The target was an S1 motif domain-containing protein from Actinomycetes.

Target sequence: MALGSVLGTEDIHDMPPSQWGVLDPELVGTVVEVRILCVHPFGVGVHLTAQGAYGHVNAPRVTDDRFTVDEASRHIGEVRRGLVLAAEPGRQPTLTIRPSEVPDRSDPHGQII

Starting nanobody, numbered sequentially along the chain: EVQLVESGGGLVQAGGSLRLFCAASGFVSPSDGFAWLRQAPGKRREWVALIDGGGRTFYAKSVKDRFTISRDNAKNTVSLQMNSLKPEDTAIYFCAKYSQTETSFDISWGQGTQVTVSS

The two are predicted to dock like this:
Amino acid sequence: MALGSVLGTEDIHDMPPSQWGVLDPELVGTVVEVRILCVHPFGVGVHLTAQGAYGHVNAPRVTDDRFTVDEASRHIGEVRRGLVLAAEPGRQPTLTIRPSEVPDRSDPHGQII
Amino acid sequence: EVQLVESGGGLVQAGGSLRLFCAASGFVSPSDGFAWLRQAPGKRREWVALIDGGGRTFYAKSVKDRFTISRDNAKNTVSLQMNSLKPEDTAIYFCAKYSQTETSFDISWGQGTQVTVSS
């Protein structure tokens, strides 16, 4: 089974809200570990492995370099650090994995030091 | 939520053309984007074409210069003109509508329409 096949051919953007899992709103502003699952022109889908939830990363939040589907697709299955941006009930959780936006893990408040 | 209904799929000979349509019912913001994706048997769903709220278009390499996405905001429809079709274009084609802000993302999918390209 290939890395990044959390749900078989996994496009988490086809996933209904009931299957996203529950992300504790207190996690907003914290850094979590994510696995890249799918790539689209509007962004990437990720699995928050410790939380058991699925989230979205808008295209501008993926990389400090130019985002392209071809380049990002080469990283499906890879693990990244992500900062949780939103975790509202009934909406897909959103994150950034753009390195310049993800603070050092030693800062529990998400500030870059 | 918004419902999306695709139409225009069918069987076509290689080298032929086909036009897909997607009608959105429910509220669609002018700033929302639309995309076409496709899934061939045994393969991942892959993006094909996207048109954002500003009207900018994006295409997968495999379809660039052969496919054209366009939208009609007054009718809440999007279409995909597919020219020079090849057997490898055979797939279920899905329309999607997405909304995003700096911190949010929502997407809705249609049921899909089958396109079959015979050699």

All structures and binding effects described here were computed rather than measured.

## Design 1: F58Y

Predicted affinity following F58Y turned out about the same as that of the starting nanobody, which remained the baseline. Neither phenylalanine nor tyrosine at this CDR2 position made a steady contact with the target, so the added hydroxyl presumably had nothing to engage or disturb.

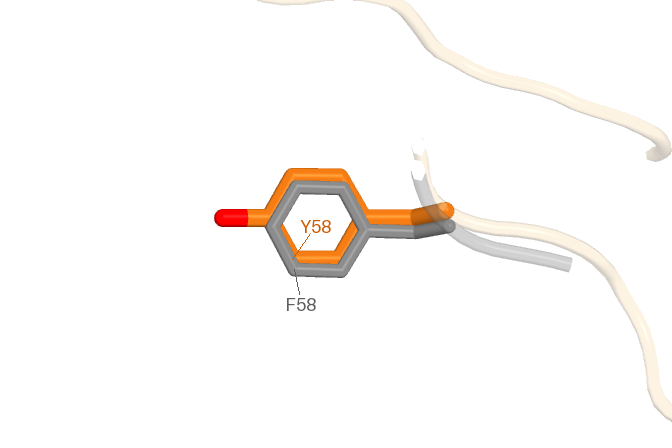
Close-up of F58Y, with the old side chain gray and the new one orange; target residues, blue in close-ups, are too distant to be drawn here. Only one of the repeated predictions is pictured each time, with dashes for its possible hydrogen bonds; the text goes by what most predictions agree on, which may be fewer bonds.

## Design 2: Y98P and T103S

When Y98P and T103S were tried together in CDR3, modelled binding dropped sharply, and the baseline was retained. Binder Y98 had rested against target F42, while binder T103 had touched target L85 and formed a backbone hydrogen bond with target T94. The variant could not be placed reliably on the target. Proline removes the aromatic ring and restricts the backbone, and serine lacks threonine's methyl group, so either replacement could have been responsible.

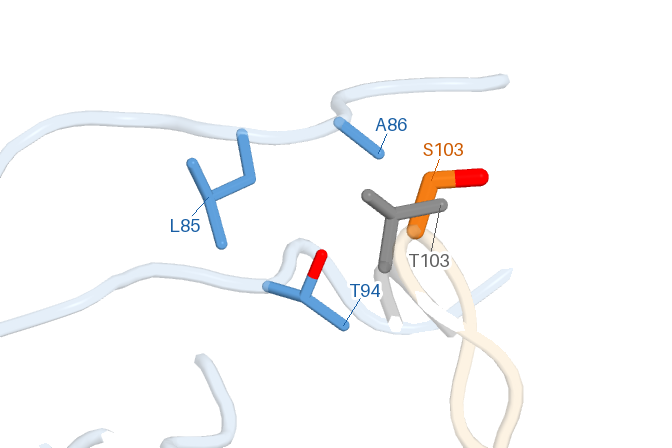
The T103S replacement beside target L85, A86 and T94.

## Design 3: Y98I and I107S

The prediction for Y98I with I107S placed the design far below the baseline, and neither replacement was kept. Both original CDR3 residues had packed against target F42; the variant had no dependable binding position. A shorter, branched side chain at 98 and a small polar one at 107 may have left that hydrophobic ring poorly covered, although their effects could not be separated.

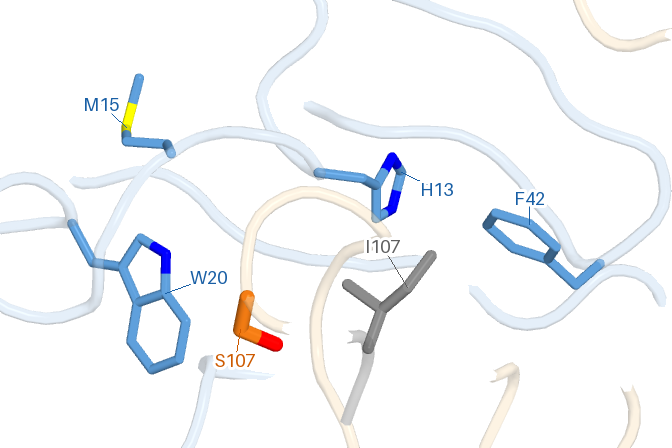
I107S, with the variant laid onto the baseline's pose, among target H13, M15, W20 and F42.

## Design 4: Y98K

For this binder, Y98K was predicted to hinder binding severely, and it was discarded. Tyrosine had lain against target F42, whereas the lysine variant yielded no well-defined complex. Because the replacement was made alone, the loss could be assigned to position 98. A likely reason is that lysine brought a charge to a nonpolar contact, where shedding its surrounding water would be costly.

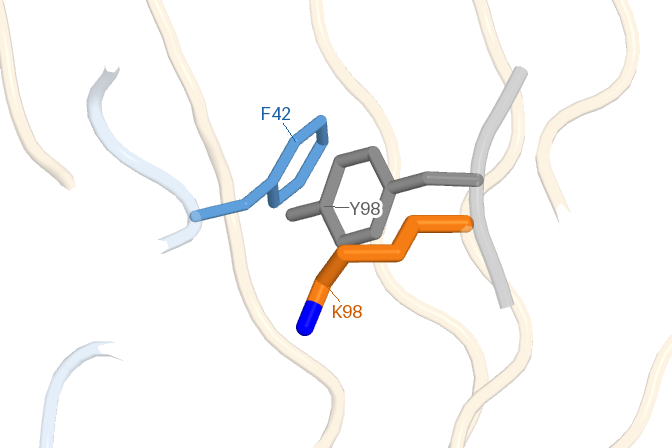
Y98K next to target F42.

## Design 5: Y98F and Q100E

With Y98F and Q100E, the nanobody's computed grip on the target loosened, and the baseline stood. Binder Y98 had contacted target F42, and Q100, also in CDR3, had both packed against and hydrogen-bonded to target N58. The new contacts were too uncertain to interpret. Both replacements largely preserve shape, which suggests that the missing hydroxyl at 98, the new negative charge at 100, or both mattered.

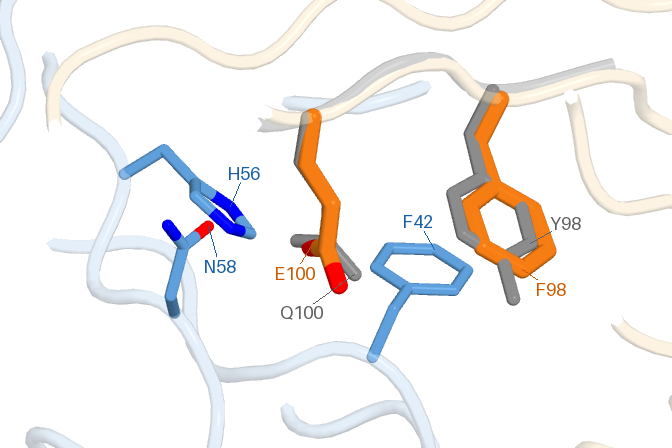
Y98F and Q100E with target F42, H56 and N58.

## Design 6: Q100H and F105V

Following Q100H and F105V, predicted affinity was much lower, and the pair was set aside. In the baseline, binder Q100 engaged target N58, and the CDR3 ring of F105 lay against target H13, F42 and H56. No reliable arrangement emerged for the variant. Valine was probably too small to span those rings, and histidine may not have reproduced glutamine's hydrogen bond, but neither effect was isolated.

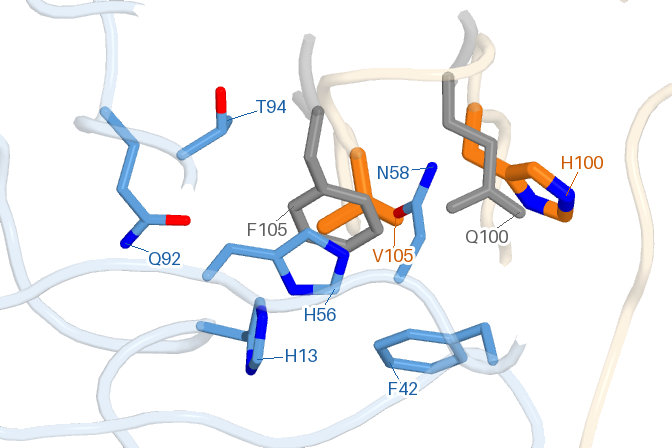
Q100H and F105V among target residues including H13, F42, H56 and N58.

## Design 7: F105Y and D106K

F105Y and D106K were tried next; modelled binding fell steeply, leaving the baseline in place. Binder F105 had sat among target H13, F42 and H56, and its neighbour D106 had formed a salt bridge with target R91. The variant's placement was uncertain, so any explanation rests on chemistry. Lysine would be expected to repel the arginine that aspartate had attracted, and the tyrosine hydroxyl may also have crowded the aromatic site.

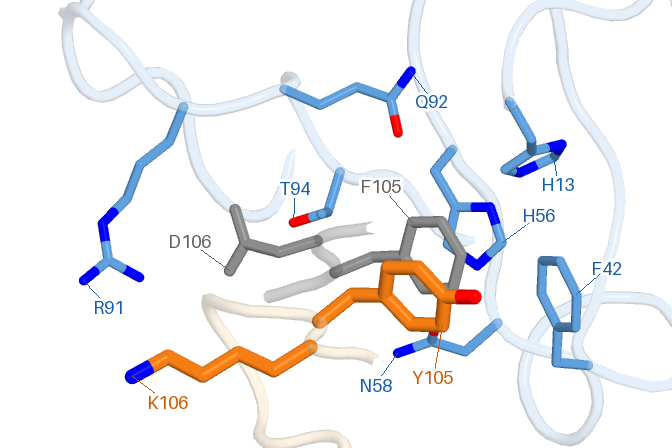
F105Y and D106K with nearby target residues, including H13, F42, H56 and R91.

## Design 8: D106E

Computation placed D106E roughly level with the baseline, which kept its aspartate. Glutamate formed the same salt bridge with target R91 despite its extra methylene group. The position therefore appeared to tolerate a small change in length when the negative charge was preserved, plausibly because the long arginine side chain could adjust.

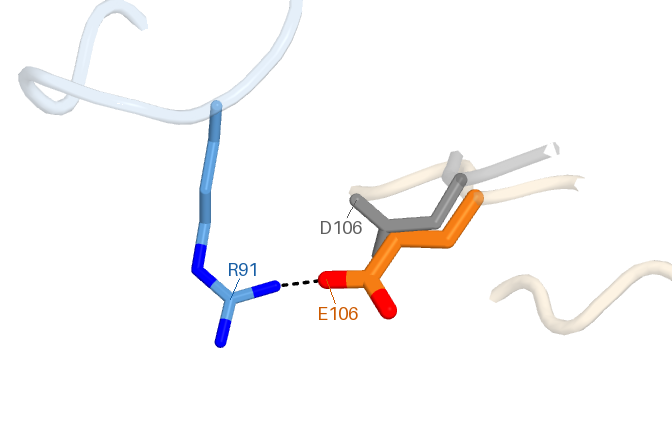
D106E beside target R91.

## Design 9: Y98M and E102S

Together, Y98M and E102S were predicted to help binding greatly, and this design became the baseline. Locally, little changed in CDR3: binder M98 packed against target F42 as tyrosine had, and binder S102 kept the backbone hydrogen bond to target R61. The framework contacts did shift. Binder R44 gained contact with target L7, and binder W47 exchanged target P41 and V69 for packing on S5 and a hydrogen bond to D11. The salt bridge between binder K61 and target D70 was lost.

Flexible, nonpolar methionine may have fitted target F42 in a way that let the nanobody settle differently, or removing the glutamate's bulk and charge may have eased the loop. Neither replacement could be credited alone.

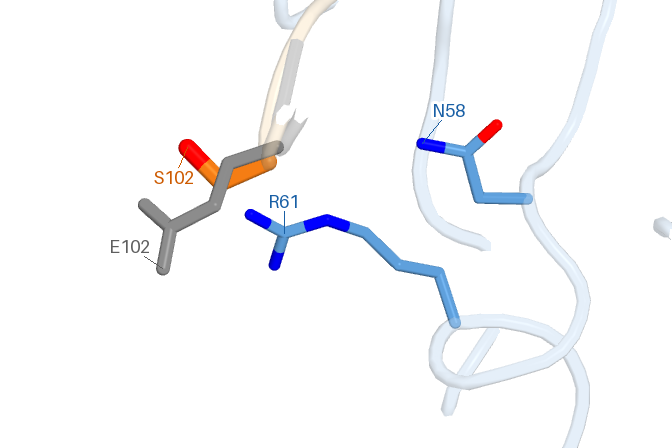
E102S with target N58 and R61.

## Design 10: S102N and F105L

The modelled grip of the variant carrying S102N and F105L loosened greatly relative to the new baseline, and it was not pursued. Binder S102 had made a backbone hydrogen bond to target R61, and binder F105 had contacted target H13, F42 and H56. No trustworthy complex was obtained afterwards. Leucine is hydrophobic but lacks a flat aromatic face and may have fitted those rings poorly, though asparagine could also have altered the loop.

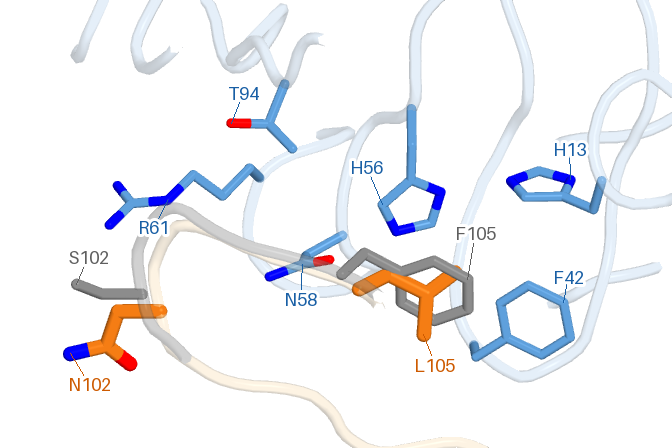
S102N and F105L among target residues including H13, F42, H56 and R61.

## Design 11: Q100M

Predicted affinity following Q100M turned out higher, and the replacement joined Y98M and E102S in the baseline. By this stage, binder Q100 only packed against target N58, without its original hydrogen bond. Methionine kept that packing and also reached target F42, so it probably added nonpolar contact at little polar cost. Elsewhere, binder R44 moved from target L7 to T9, binder W47 left target S5, and binder R56 and F58 in CDR2 both gained contact with target M1.

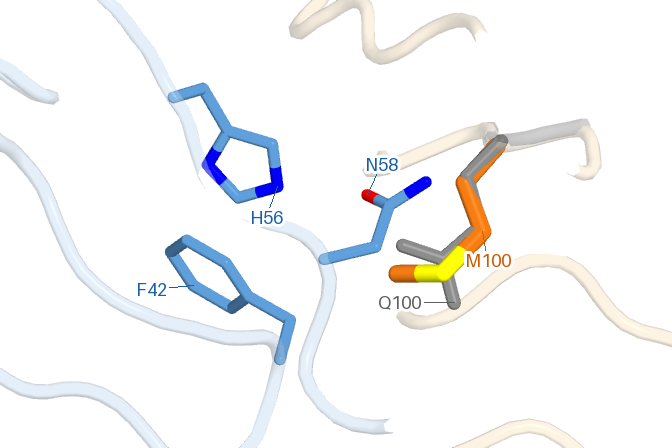
Q100M beside target F42, H56 and N58.

## Design 12: F58S and S104M

When F58S and S104M were tried, computed binding dropped far below the baseline, and both were rejected. Binder F58, initially without a steady partner, now lay against target M1, A2, L3 and P41; serine retained only P41. In CDR3, binder S104 had made a backbone hydrogen bond to target N58, whereas methionine instead touched target R91.

Binder T103 gained packing on target L85, but binder L50 lost target P41, and binder R56 and Y59 lost target M1. Release of the target's N-terminus was thus a plausible cause, although the change at 104 may have contributed.

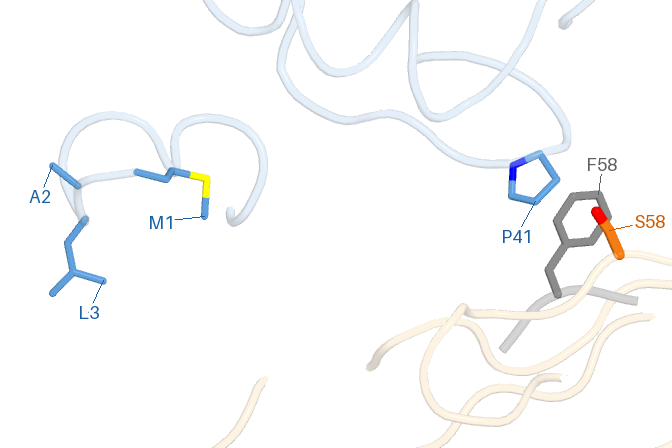
F58S with target M1, A2, L3 and P41.

## Design 13: F58D and M100Y

The prediction put F58D with M100Y far beneath the baseline, which was unchanged. Binder F58 had covered target M1, A2, L3 and P41, and binder M100 had contacted target F42 and N58. The variant's binding position remained unresolved. A short, charged aspartate would suit the first, nonpolar patch poorly, and a rigid tyrosine might not fit where methionine had; either could account for the result.

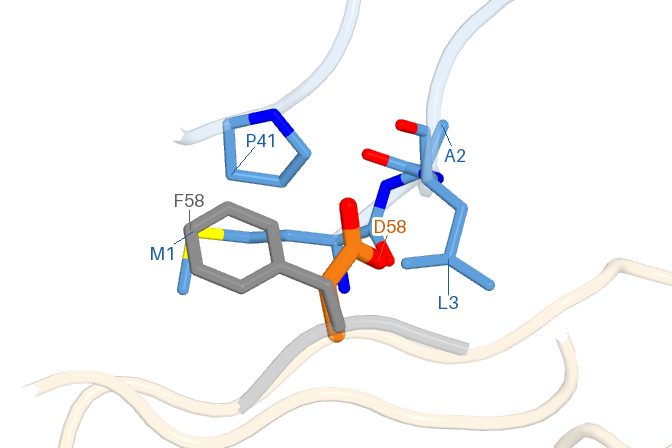
F58D, with the variant laid onto the baseline's pose, near target M1, A2, L3 and P41.

## Design 14: M100R

For this binder, M100R hindered predicted binding, so methionine was kept. Arginine still packed against target N58 but touched target P60 in place of F42. Binder R44 returned from target T9 to L7, binder W47 regained target S5, and binder R56 and F58 lost target M1, while binder Y59 gained a backbone hydrogen bond with target G4. This largely reversed the contact changes seen with Q100M, supporting the inference that position 100 served best as a nonpolar partner for target F42.

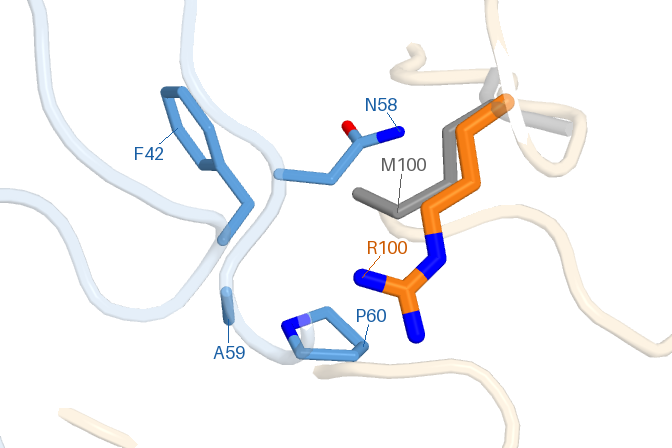
M100R among target F42, N58, A59 and P60.

## Design 15: Y59I

The predicted grip of the Y59I variant loosened, and the baseline was retained. In CDR2, binder Y59 had formed a backbone-to-backbone hydrogen bond with target M1. Isoleucine packed against M1, but its backbone paired with target A2 and G4 instead. Binder R56 and F58 lost target M1, and binder R44 lost target T9. The side chain thus seemed to influence how the target's N-terminus lined up, and the new hydrogen bonds apparently did not repay the lost packing.

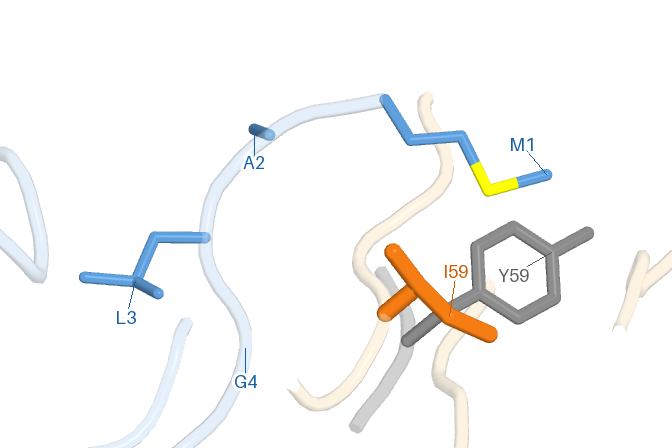
Y59I beside target M1, A2, L3 and G4.

## Design 16: T57R and F58S

Computed affinity following T57R and F58S turned out far lower, and neither was carried forward. Binder T57 had only grazed target M1, whereas binder F58 had packed against target M1, A2, L3 and P41. Neither new CDR2 residue held a steady contact. Binder R44 lost target T9, and binder W47 exchanged target D11 and F42 for P41. Contacts from the starting complex reappeared between binder K61 and target D70, and between binder T103 and target L85. Loss of the ring at 58 offered the simplest explanation, but an effect of the arginine could not be excluded.

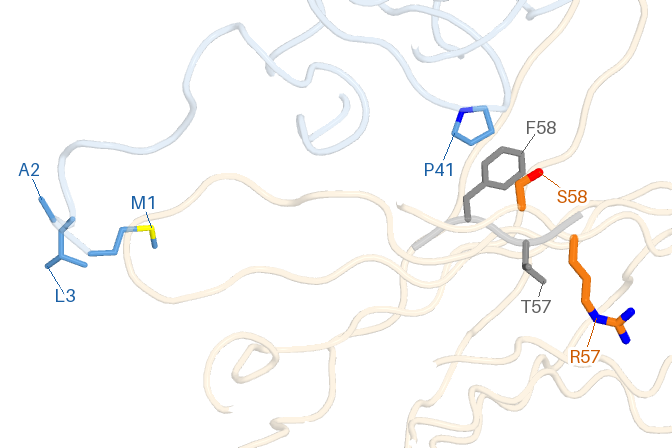
T57R and F58S with target M1, A2, L3 and P41.

## The final design and the target's preferences

The best design overall was design 11, which carried Y98M, Q100M and E102S. It was predicted to bind far better than the starting nanobody, and its interface was modelled with confidence.

Final sequence: EVQLVESGGGLVQAGGSLRLFCAASGFVSPSDGFAWLRQAPGKRREWVALIDGGGRTFYAKSVKDRFTISRDNAKNTVSLQMNSLKPEDTAIYFCAKMSMTSTSFDISWGQGTQVTVSS

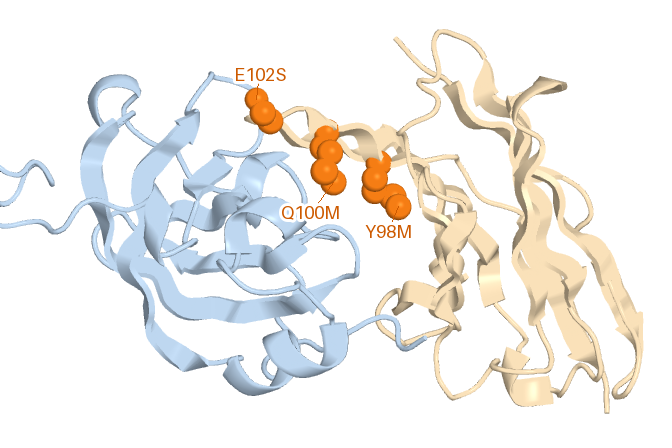
The whole final complex, with the target pale blue, the binder pale orange and the side chains that differ from the start as orange spheres.

The predictions favoured a binder that surrounded target F42 with hydrophobic side chains, supplied here by W47, L50, M98, M100 and F105. Methionine was preferred to glutamine and arginine at binder position 100, while methionine at 98 was favoured in combination with serine at 102. Phenylalanine appeared worth keeping at 105, although it was only ever replaced alongside another residue.

Around this core, the favoured design used backbone hydrogen bonds from binder residues 101 to 104 to target N58, R61 and T94. It placed an acid at 106 opposite target R91, where aspartate and glutamate had served about equally. Binder F58 and Y59 held the target's N-terminus, and framework residues R44, R45, W47 and W109 engaged the target loop from T9 to D14.

The predictions argued directly against lysine at binder position 98, arginine at 100 and isoleucine at 59. Less certainly, because the evidence came from paired replacements, they discouraged proline or isoleucine at 98, a positive charge at 106, and small polar residues at 58 or 107.